# Designing a minibinder against PilM

The target, from the bacterial pilus assembly protein PilM: LPMGANTIGILDIGNTMTTLSVMQNGKIIYTREQVFGGKQLTLEIQSRYGLSLEEASRAKKDRSLPDDYEIEVLDPFLDAVVQQAARSLQFFFSSSQFNEIDHILLA

The starting binder, 79 residues long: MRRELETESRRIANRRGEEHLYRIELVRREDGEEGGLLTFDVRIFRDGELIKTKTITEATEKLAVLLAWAYAFILARRE

Here is the predicted structure of the unmutated complex.
Amino acid sequence: LPMGANTIGILDIGNTMTTLSVMQNGKIIYTREQVFGGKQLTLEIQSRYGLSLEEASRAKKDRSLPDDYEIEVLDPFLDAVVQQAARSLQFFFSSSQFNEIDHILLA
Amino acid sequence: MRRELETESRRIANRRGEEHLYRIELVRREDGEEGGLLTFDVRIFRDGELIKTKTITEATEKLAVLLAWAYAFILARRE
């Protein structure tokens, strides 16, 4: 049987922290945190569109942003999140006896 | 020759609890690979509709598939 059966990666994108955890049989066996999250997205919205923090936060929730938002701001942010998760998983694989996990979920 | 991978479909609930059926296709790209990395063109479908394409470059096919699902979950939560 492949090592890593019944294991789940859990990606938690908070406002200030993004956390990747690995859970096996309901138990967290690995966690890695990065100082990166929704605040960075809000700051990039502020910077690109000249909005106040409050305006950017509201516009983010309302999805009331210019046509180029998804391509120029959101997609790069999501790419960064996913790339950090990839690096965390690679570190987990290299520092443990696991060589794969079954799934990755969003908390 | 192209190698096409299709994942099993998965139901993912958005923030409002509405479930949609997601499916991912990955096609290994034969160009631009360096350093032992693999590049995949990724297509993400929701209820049969293509909603996103991505290029993913990673050390293994399994990791690329995992990351494609991470992206699908993120997209689902935006809905």

The binder's helix lies against a largely hydrophobic site, formed by a target helix carrying Leu78, Val82 and Leu89 and a target strand running from His103 to Leu106. Charged residues line the edges.

All structures and outcomes here are computed, with no laboratory measurement behind them. Each trial makes replacements in the incumbent, the best design so far. Replaced residues are always the binder's, and their contact partners the target's.

## Lysine 52 to alanine, lysine 62 to asparagine, arginine 77 to serine

The lysines form salt bridges with Asp75 and Glu100, respectively. Arg77 hydrogen-bonds to the backbone of Leu106 and Ala107. Is this variant predicted to bind worse than the incumbent?

Result: Yes, far worse. No reliable pose emerges, plausibly because three polar anchors go at once.

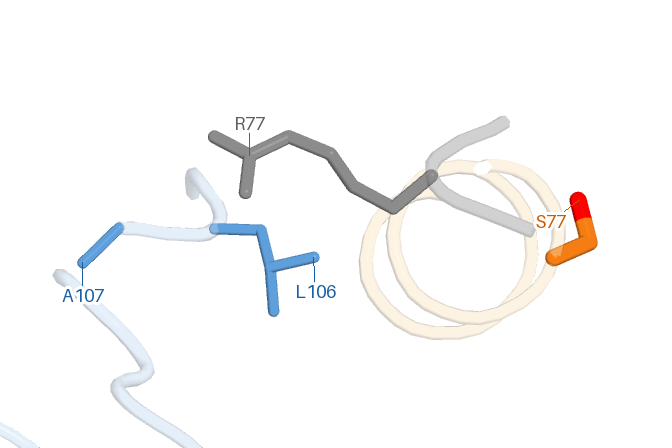
Arginine 77 to serine, overlaid on the incumbent's pose near Leu106 and Ala107, with the old side chain gray, the new orange and target residues blue. In every panel, a dashed line is a polar contact in that particular model; the text counts only contacts that most of the models share.

## Leucine 67 to phenylalanine, phenylalanine 73 to leucine, glutamate 79 to arginine

Leu67 rests on Val82 and Ala86, Phe73 covers Leu105 and Leu106, and Glu79 grazes Arg63. What happens to predicted binding?

Result: It weakens, and the pose is uncertain. A ring at 67 may crowd the target helix, though any of the three could be responsible.

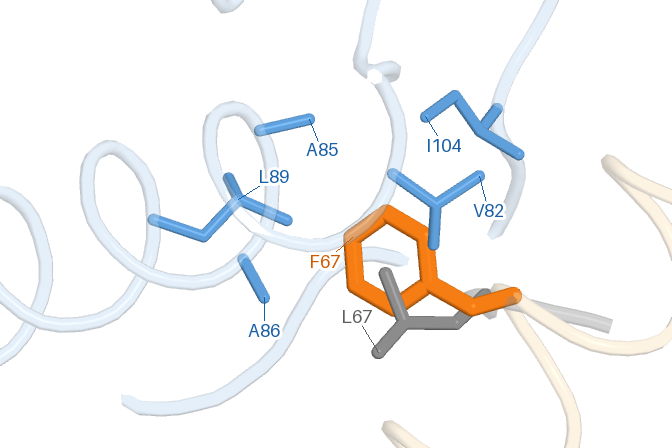
Leucine 67 to phenylalanine beside target Val82 and Ala86.

## Alanine 59 to glycine, alanine 70 to methionine, tyrosine 71 to phenylalanine

Ala59 brushes Gln90, Ala70 meets Ile104, and Tyr71 lies on Leu78 and Val82. Would modelled binding suffer?

Result: Yes, it would, with no dependable pose. Methionine may be too long for its space, or the tyrosine hydroxyl may be missed.

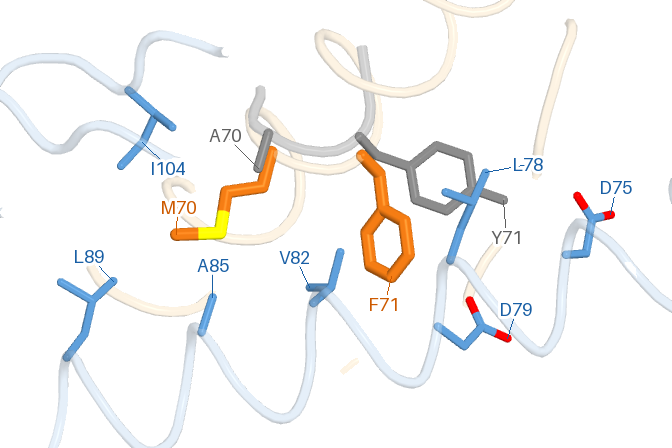
Tyrosine 71 to phenylalanine and alanine 70 to methionine near target Leu78, Val82 and Ile104.

## Glutamate 4 to proline, arginine 11 to threonine, phenylalanine 73 to arginine

Only Phe73 has steady partners, Leu105 and Leu106. How does predicted binding shift, if at all?

Result: It shifts sharply upward, and this variant becomes the incumbent. Arg73 keeps both contacts, presumably through its long hydrocarbon stem, while the other two stay clear of the target. Binder Lys62 and Leu63 lose packing against Glu100 and Leu89, respectively. These contacts do not explain the gain.

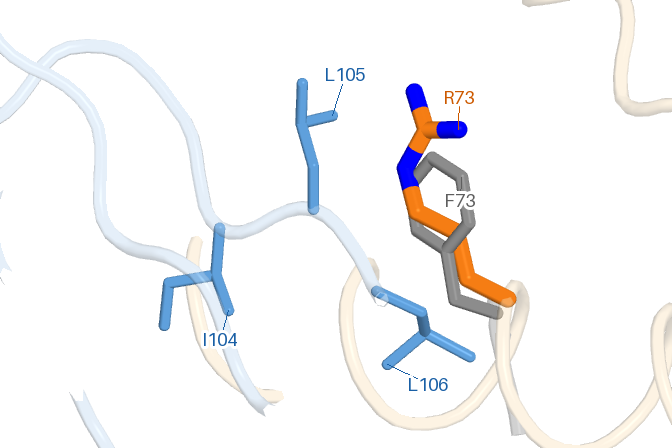
Phenylalanine 73 to arginine against target Ile104, Leu105 and Leu106.

## Arginine 10 to lysine, leucine 67 to serine

Arg10 skims His103, and Leu67 sits against Val82 and Ala86. Is the variant predicted to bind worse?

Result: No, better, and both replacements carry forward. Lys10 and Ser67 touch those partners only lightly, but binder Arg73 gains a hydrogen bond to the backbone of target Ile104. Less bulk at 67 may let the helix settle, although neither replacement is tested alone.

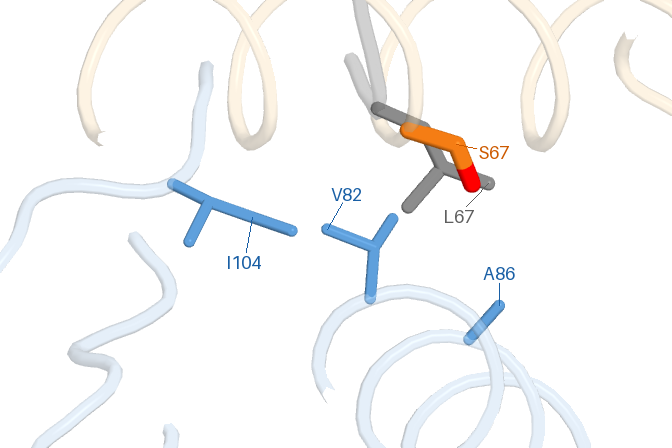
Leucine 67 to serine facing target Val82 and Ala86.

## Glutamate 58 to tyrosine, serine 67 to threonine, isoleucine 74 to valine

Glu58 forms a salt bridge with Arg87, Ser67 grazes the target helix, and Ile74 nestles among Ile13, Leu78 and Leu106. What is the predicted effect?

Result: Binding is badly impaired, and the pose is unresolved. Losing a charge pair while shortening a hydrophobic anchor could account for this.

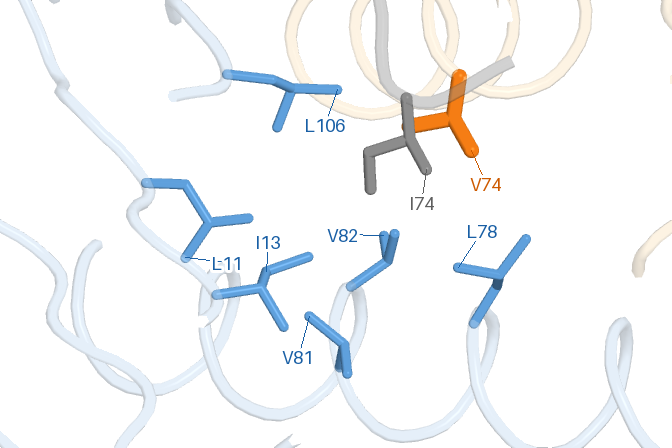
Isoleucine 74 to valine among target Ile13, Leu78 and Leu106.

## Glutamate 58 to aspartate, leucine 75 to phenylalanine, arginine 77 to isoleucine

Glu58 pairs with Arg87, and Leu75 brushes Leu78. Arg77 lies on Leu106 and bonds to the Ala107 backbone. Would predicted binding suffer?

Result: Yes, severely, with no trustworthy pose. Aspartate keeps the charge but may lack reach, and isoleucine's side chain cannot donate a hydrogen bond.

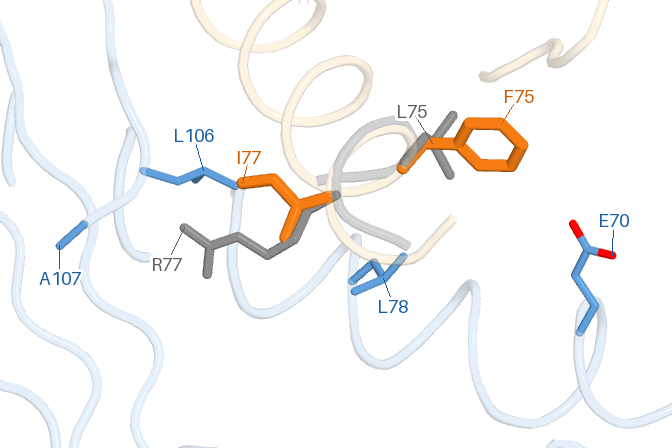
Arginine 77 to isoleucine and leucine 75 to phenylalanine, overlaid on the incumbent's pose near target Leu78, Leu106 and Ala107.

## Lysine 52 to aspartate, lysine 62 to tyrosine, arginine 77 to lysine

Lys52 now pairs with both Glu70 and Asp75, Lys62 pairs with Glu100, and Arg77 holds the strand's end. Which way does computed binding move, if either?

Result: Steeply downward, leaving the pose in doubt. Asp52 would face like charges, and lysine may imitate arginine's hydrogen bonding poorly.

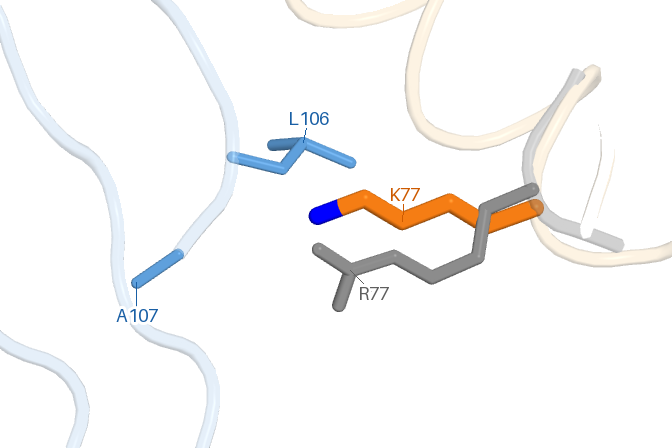
Arginine 77 to lysine, overlaid on the incumbent's pose beside target Leu106 and Ala107.

## Lysine 10 to histidine, leucine 75 to glutamine, arginine 78 to valine

Lys10 skims His103, and Leu75 skims Leu78. Arg78 rests on Leu74 and makes a backbone hydrogen bond with Arg63, whose like charge is close. Is predicted binding worse?

Result: No, it is comparable, and the incumbent stays. His10 still skims His103, Gln75 settles on Leu78, and Val78 keeps the packing and backbone bond. The repulsion disappears, but binder Glu79 approaches target Glu70, perhaps offsetting that relief.

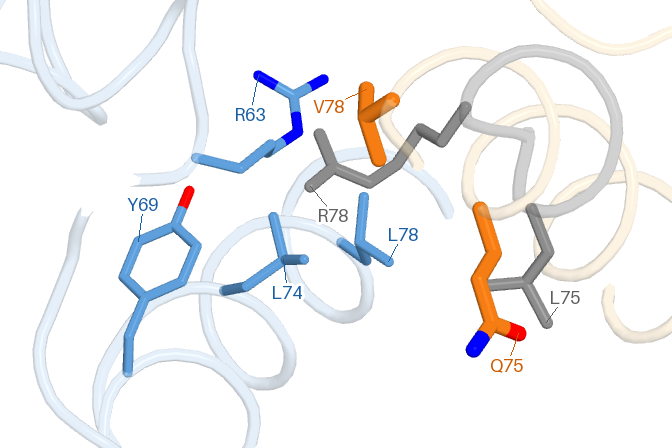
Arginine 78 to valine and leucine 75 to glutamine near target Arg63, Leu74 and Leu78.

## Arginine 15 to lysine, glutamate 58 to threonine, tyrosine 71 to valine

Arg15 has no steady partner, and Glu58 pairs with Arg87. Tyr71 covers Leu78 and Val82 and now hydrogen-bonds to Asp75. What happens to modelled binding?

Result: It falls greatly, without a credible pose. Threonine lacks the charge, and valine lacks both ring and hydroxyl, so either could contribute.

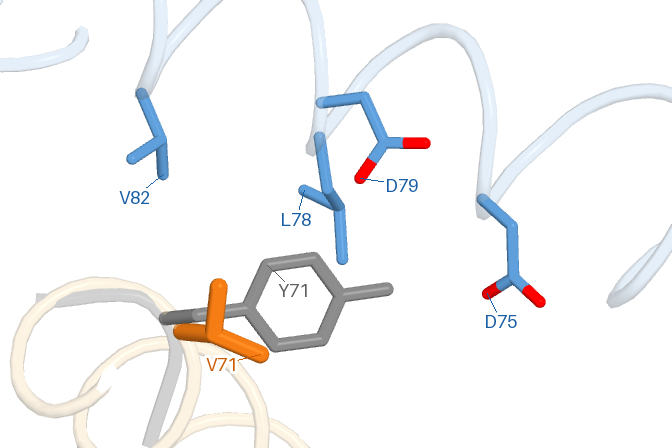
Tyrosine 71 to valine, overlaid on the incumbent's pose near target Asp75, Leu78 and Val82.

## Leucine 66 to serine, alanine 70 to glycine, tyrosine 71 to leucine

Leu66 contacts Ile101, His103 and Ile104, Ala70 meets Val82 and Ile104, and Tyr71 spans Asp75, Leu78 and Val82. Would predicted binding suffer?

Result: Yes, heavily, and no firm pose appears. Shrinking all three probably hollows out the interface, and glycine also tends to destabilize helices.

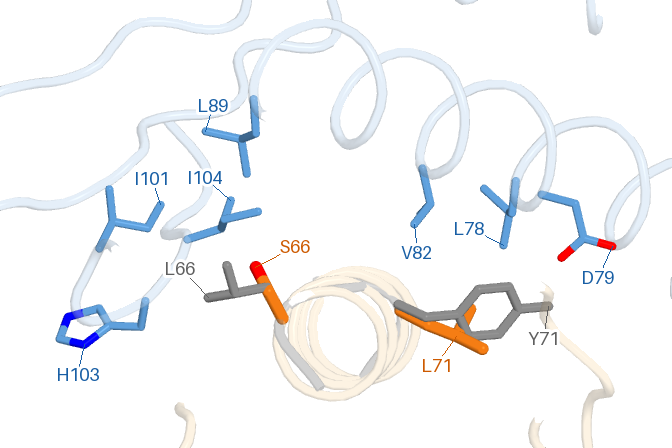
Leucine 66 to serine and tyrosine 71 to leucine, overlaid on the incumbent's pose near target Leu78, Val82, Ile101 and Ile104.

## Lysine 52 to glutamine, lysine 62 to glycine, tyrosine 71 to phenylalanine

The lysines engage Glu70, Asp75 and Glu100 between them, and Tyr71 also bonds to Asp75. How does predicted binding shift?

Result: Far downward, with the placement uncertain. The ring survives, but losing two charges and a hydroxyl likely loosens the hold on these acidic residues.

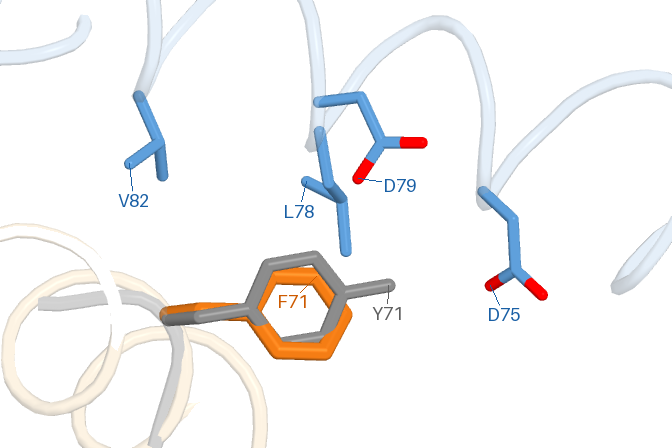
Tyrosine 71 to phenylalanine, overlaid on the incumbent's pose near target Asp75, Leu78 and Val82.

## Serine 67 to leucine, arginine 77 to alanine

Ser67 hardly reaches Val82 and Ala86, while Arg77 grips Leu106 and Ala107. Is the variant expected to bind worse?

Result: Yes, worse. Leu67 regains its original packing, but Ala77 only grazes Leu106 and loses the hydrogen bond. That loss may outweigh the packing, or the bulk at 67 may itself be unhelpful.

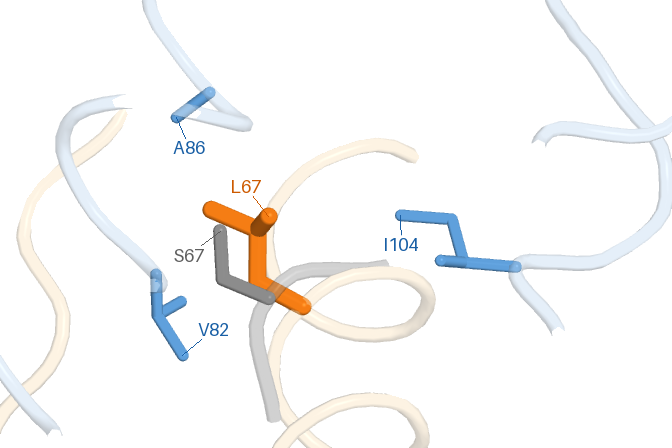
Serine 67 to leucine beside target Val82 and Ala86.

## Glutamate 58 to lysine, leucine 66 to methionine, arginine 73 to serine

Glu58 pairs with Arg87, and Leu66 meets Ile101, His103 and Ile104. Arg73 covers Leu105 and Leu106 and bonds to the Ile104 backbone. What is the computed effect?

Result: Binding is strongly impaired, with no settled pose. Lys58 would repel Arg87, and serine is probably too short for the strand. Methionine's share is unclear.

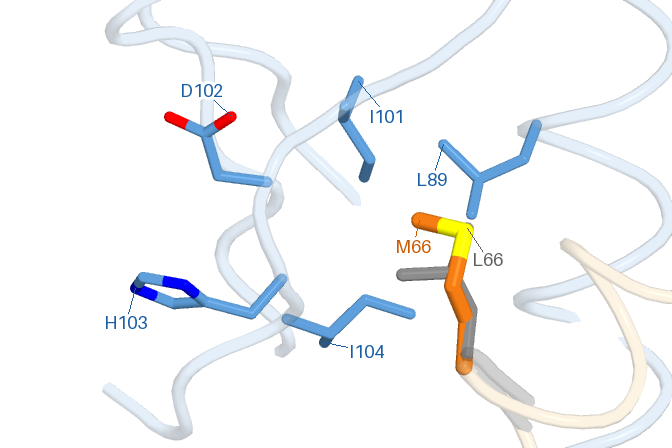
Leucine 66 to methionine, overlaid on the incumbent's pose near target Ile101, His103 and Ile104.

## Lysine 52 to leucine, glutamate 58 to serine, tyrosine 71 to arginine

All three hold the target helix, Lys52 at Glu70 and Asp75, Glu58 at Arg87, and Tyr71 at Asp75, Leu78 and Val82. Would modelled binding suffer?

Result: Yes, greatly, and the pose is unreliable. The salt bridges are forfeited, and arginine may suit the hydrophobic patch less than a ring does.

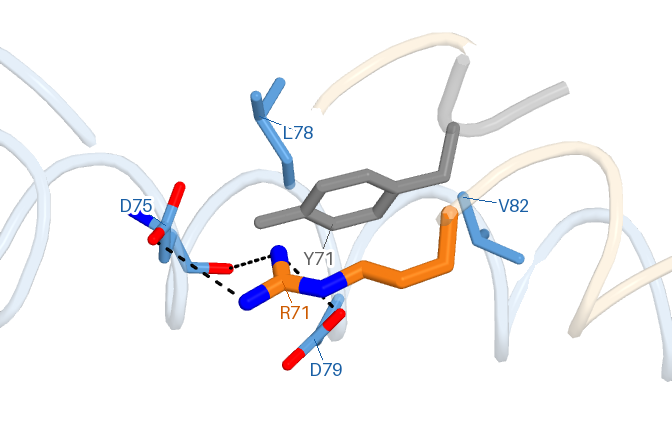
Tyrosine 71 to arginine near target Asp75, Leu78, Asp79 and Val82.

## Leucine 66 to lysine, arginine 77 to glutamate

Both lie along the target strand, Leu66 near Ile101 and Ile104, and Arg77 at Leu106 and Ala107. How does predicted binding respond?

Result: It drops sharply, yielding no convincing pose. Lysine would put a charge among hydrophobic residues, and glutamate cannot donate a hydrogen bond to a backbone carbonyl.

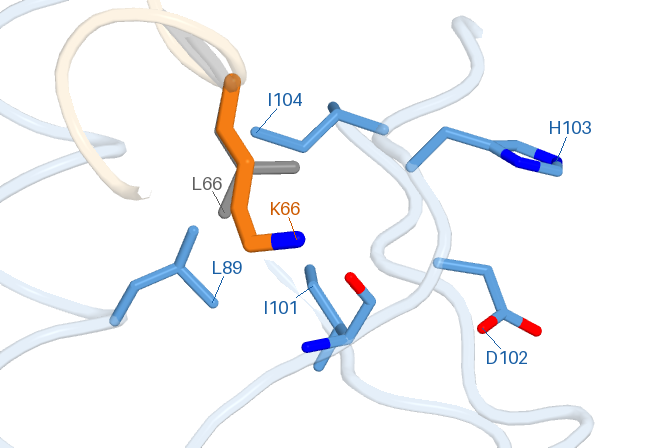
Leucine 66 to lysine, overlaid on the incumbent's pose near target Leu89, Ile101 and Ile104.

## Glutamate 6 to valine, threonine 55 to isoleucine, alanine 70 to isoleucine

Glu6 and Thr55 have no steady partners, while Ala70 meets Val82 and Ile104. Is predicted binding worse?

Result: No, it is better, and this variant becomes the incumbent. Ile70 keeps both partners and may fill the space between them more snugly than alanine or the longer methionine. Val6 and Ile55 stay off the target but could help by favoring the binder's strands. Binder Lys62 trades its Glu100 salt bridge for contacts with Phe93 and Asn99, and binder Leu66 leaves His103.

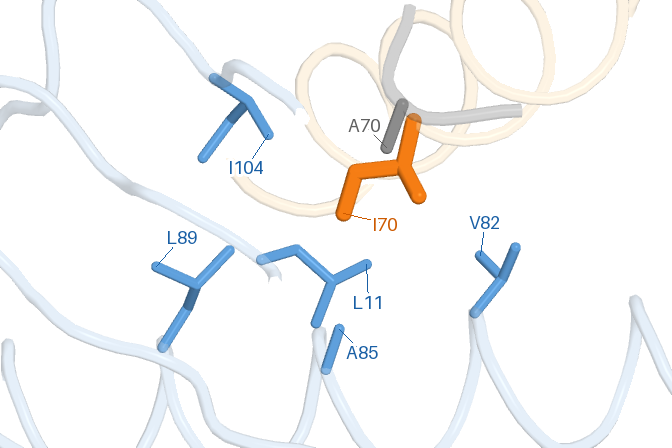
Alanine 70 to isoleucine among target Val82, Leu89 and Ile104.

## The resulting design

The overall best design: MRRPLVTESKTIANRRGEEHLYRIELVRREDGEEGGLLTFDVRIFRDGELIKTKIITEATEKLAVLSAWIYARILARRE

It carries Pro4, Val6, Lys10, Thr11, Ile55, Ser67, Ile70 and Arg73. Its modelled interface is confident, and it is predicted to bind far better than the start.

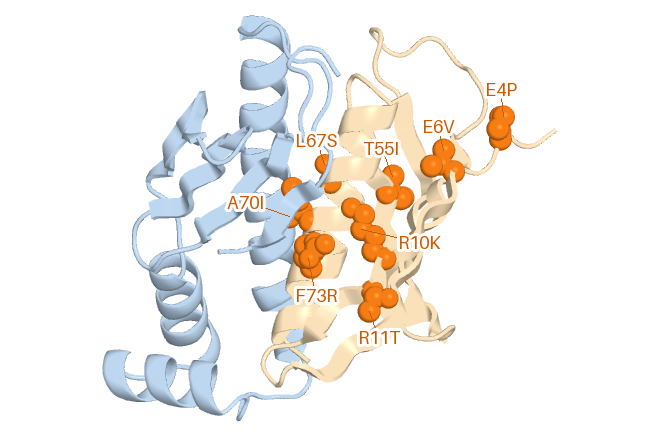
The final complex, with the target pale blue, the binder pale orange and side chains that differ from the start as orange spheres.

## What PilM wants from a binder

The predictions favor a helix with a hydrophobic face. Binder Leu63 and Leu66 cover target Leu89 and Phe93, Ile70 sits between target Val82 and Ile104, and Ile74 reaches target Ile13, Leu78 and Leu106. Binder Tyr71 supplies a ring for target Leu78 and Val82 and a hydroxyl for a nearby aspartate, now Asp79. A small serine appears to suit position 67.

Along the target strand, they favor arginines at binder positions 73 and 77, which combine packing with hydrogen bonds to the backbone. At the edges, binder Lys52, Lys54 and Glu58 complement target Asp75, Asp79 and Arg87, and binder Lys62 bonds to the backbone of target Asn99. Binder positions 10, 75 and 78 seem more tolerant.

The predictions argue against removing or reversing those edge charges, shrinking or charging the hydrophobic core, and giving up Tyr71 or Arg77. Because the replacements come in groups, each preference for a single position remains an inference.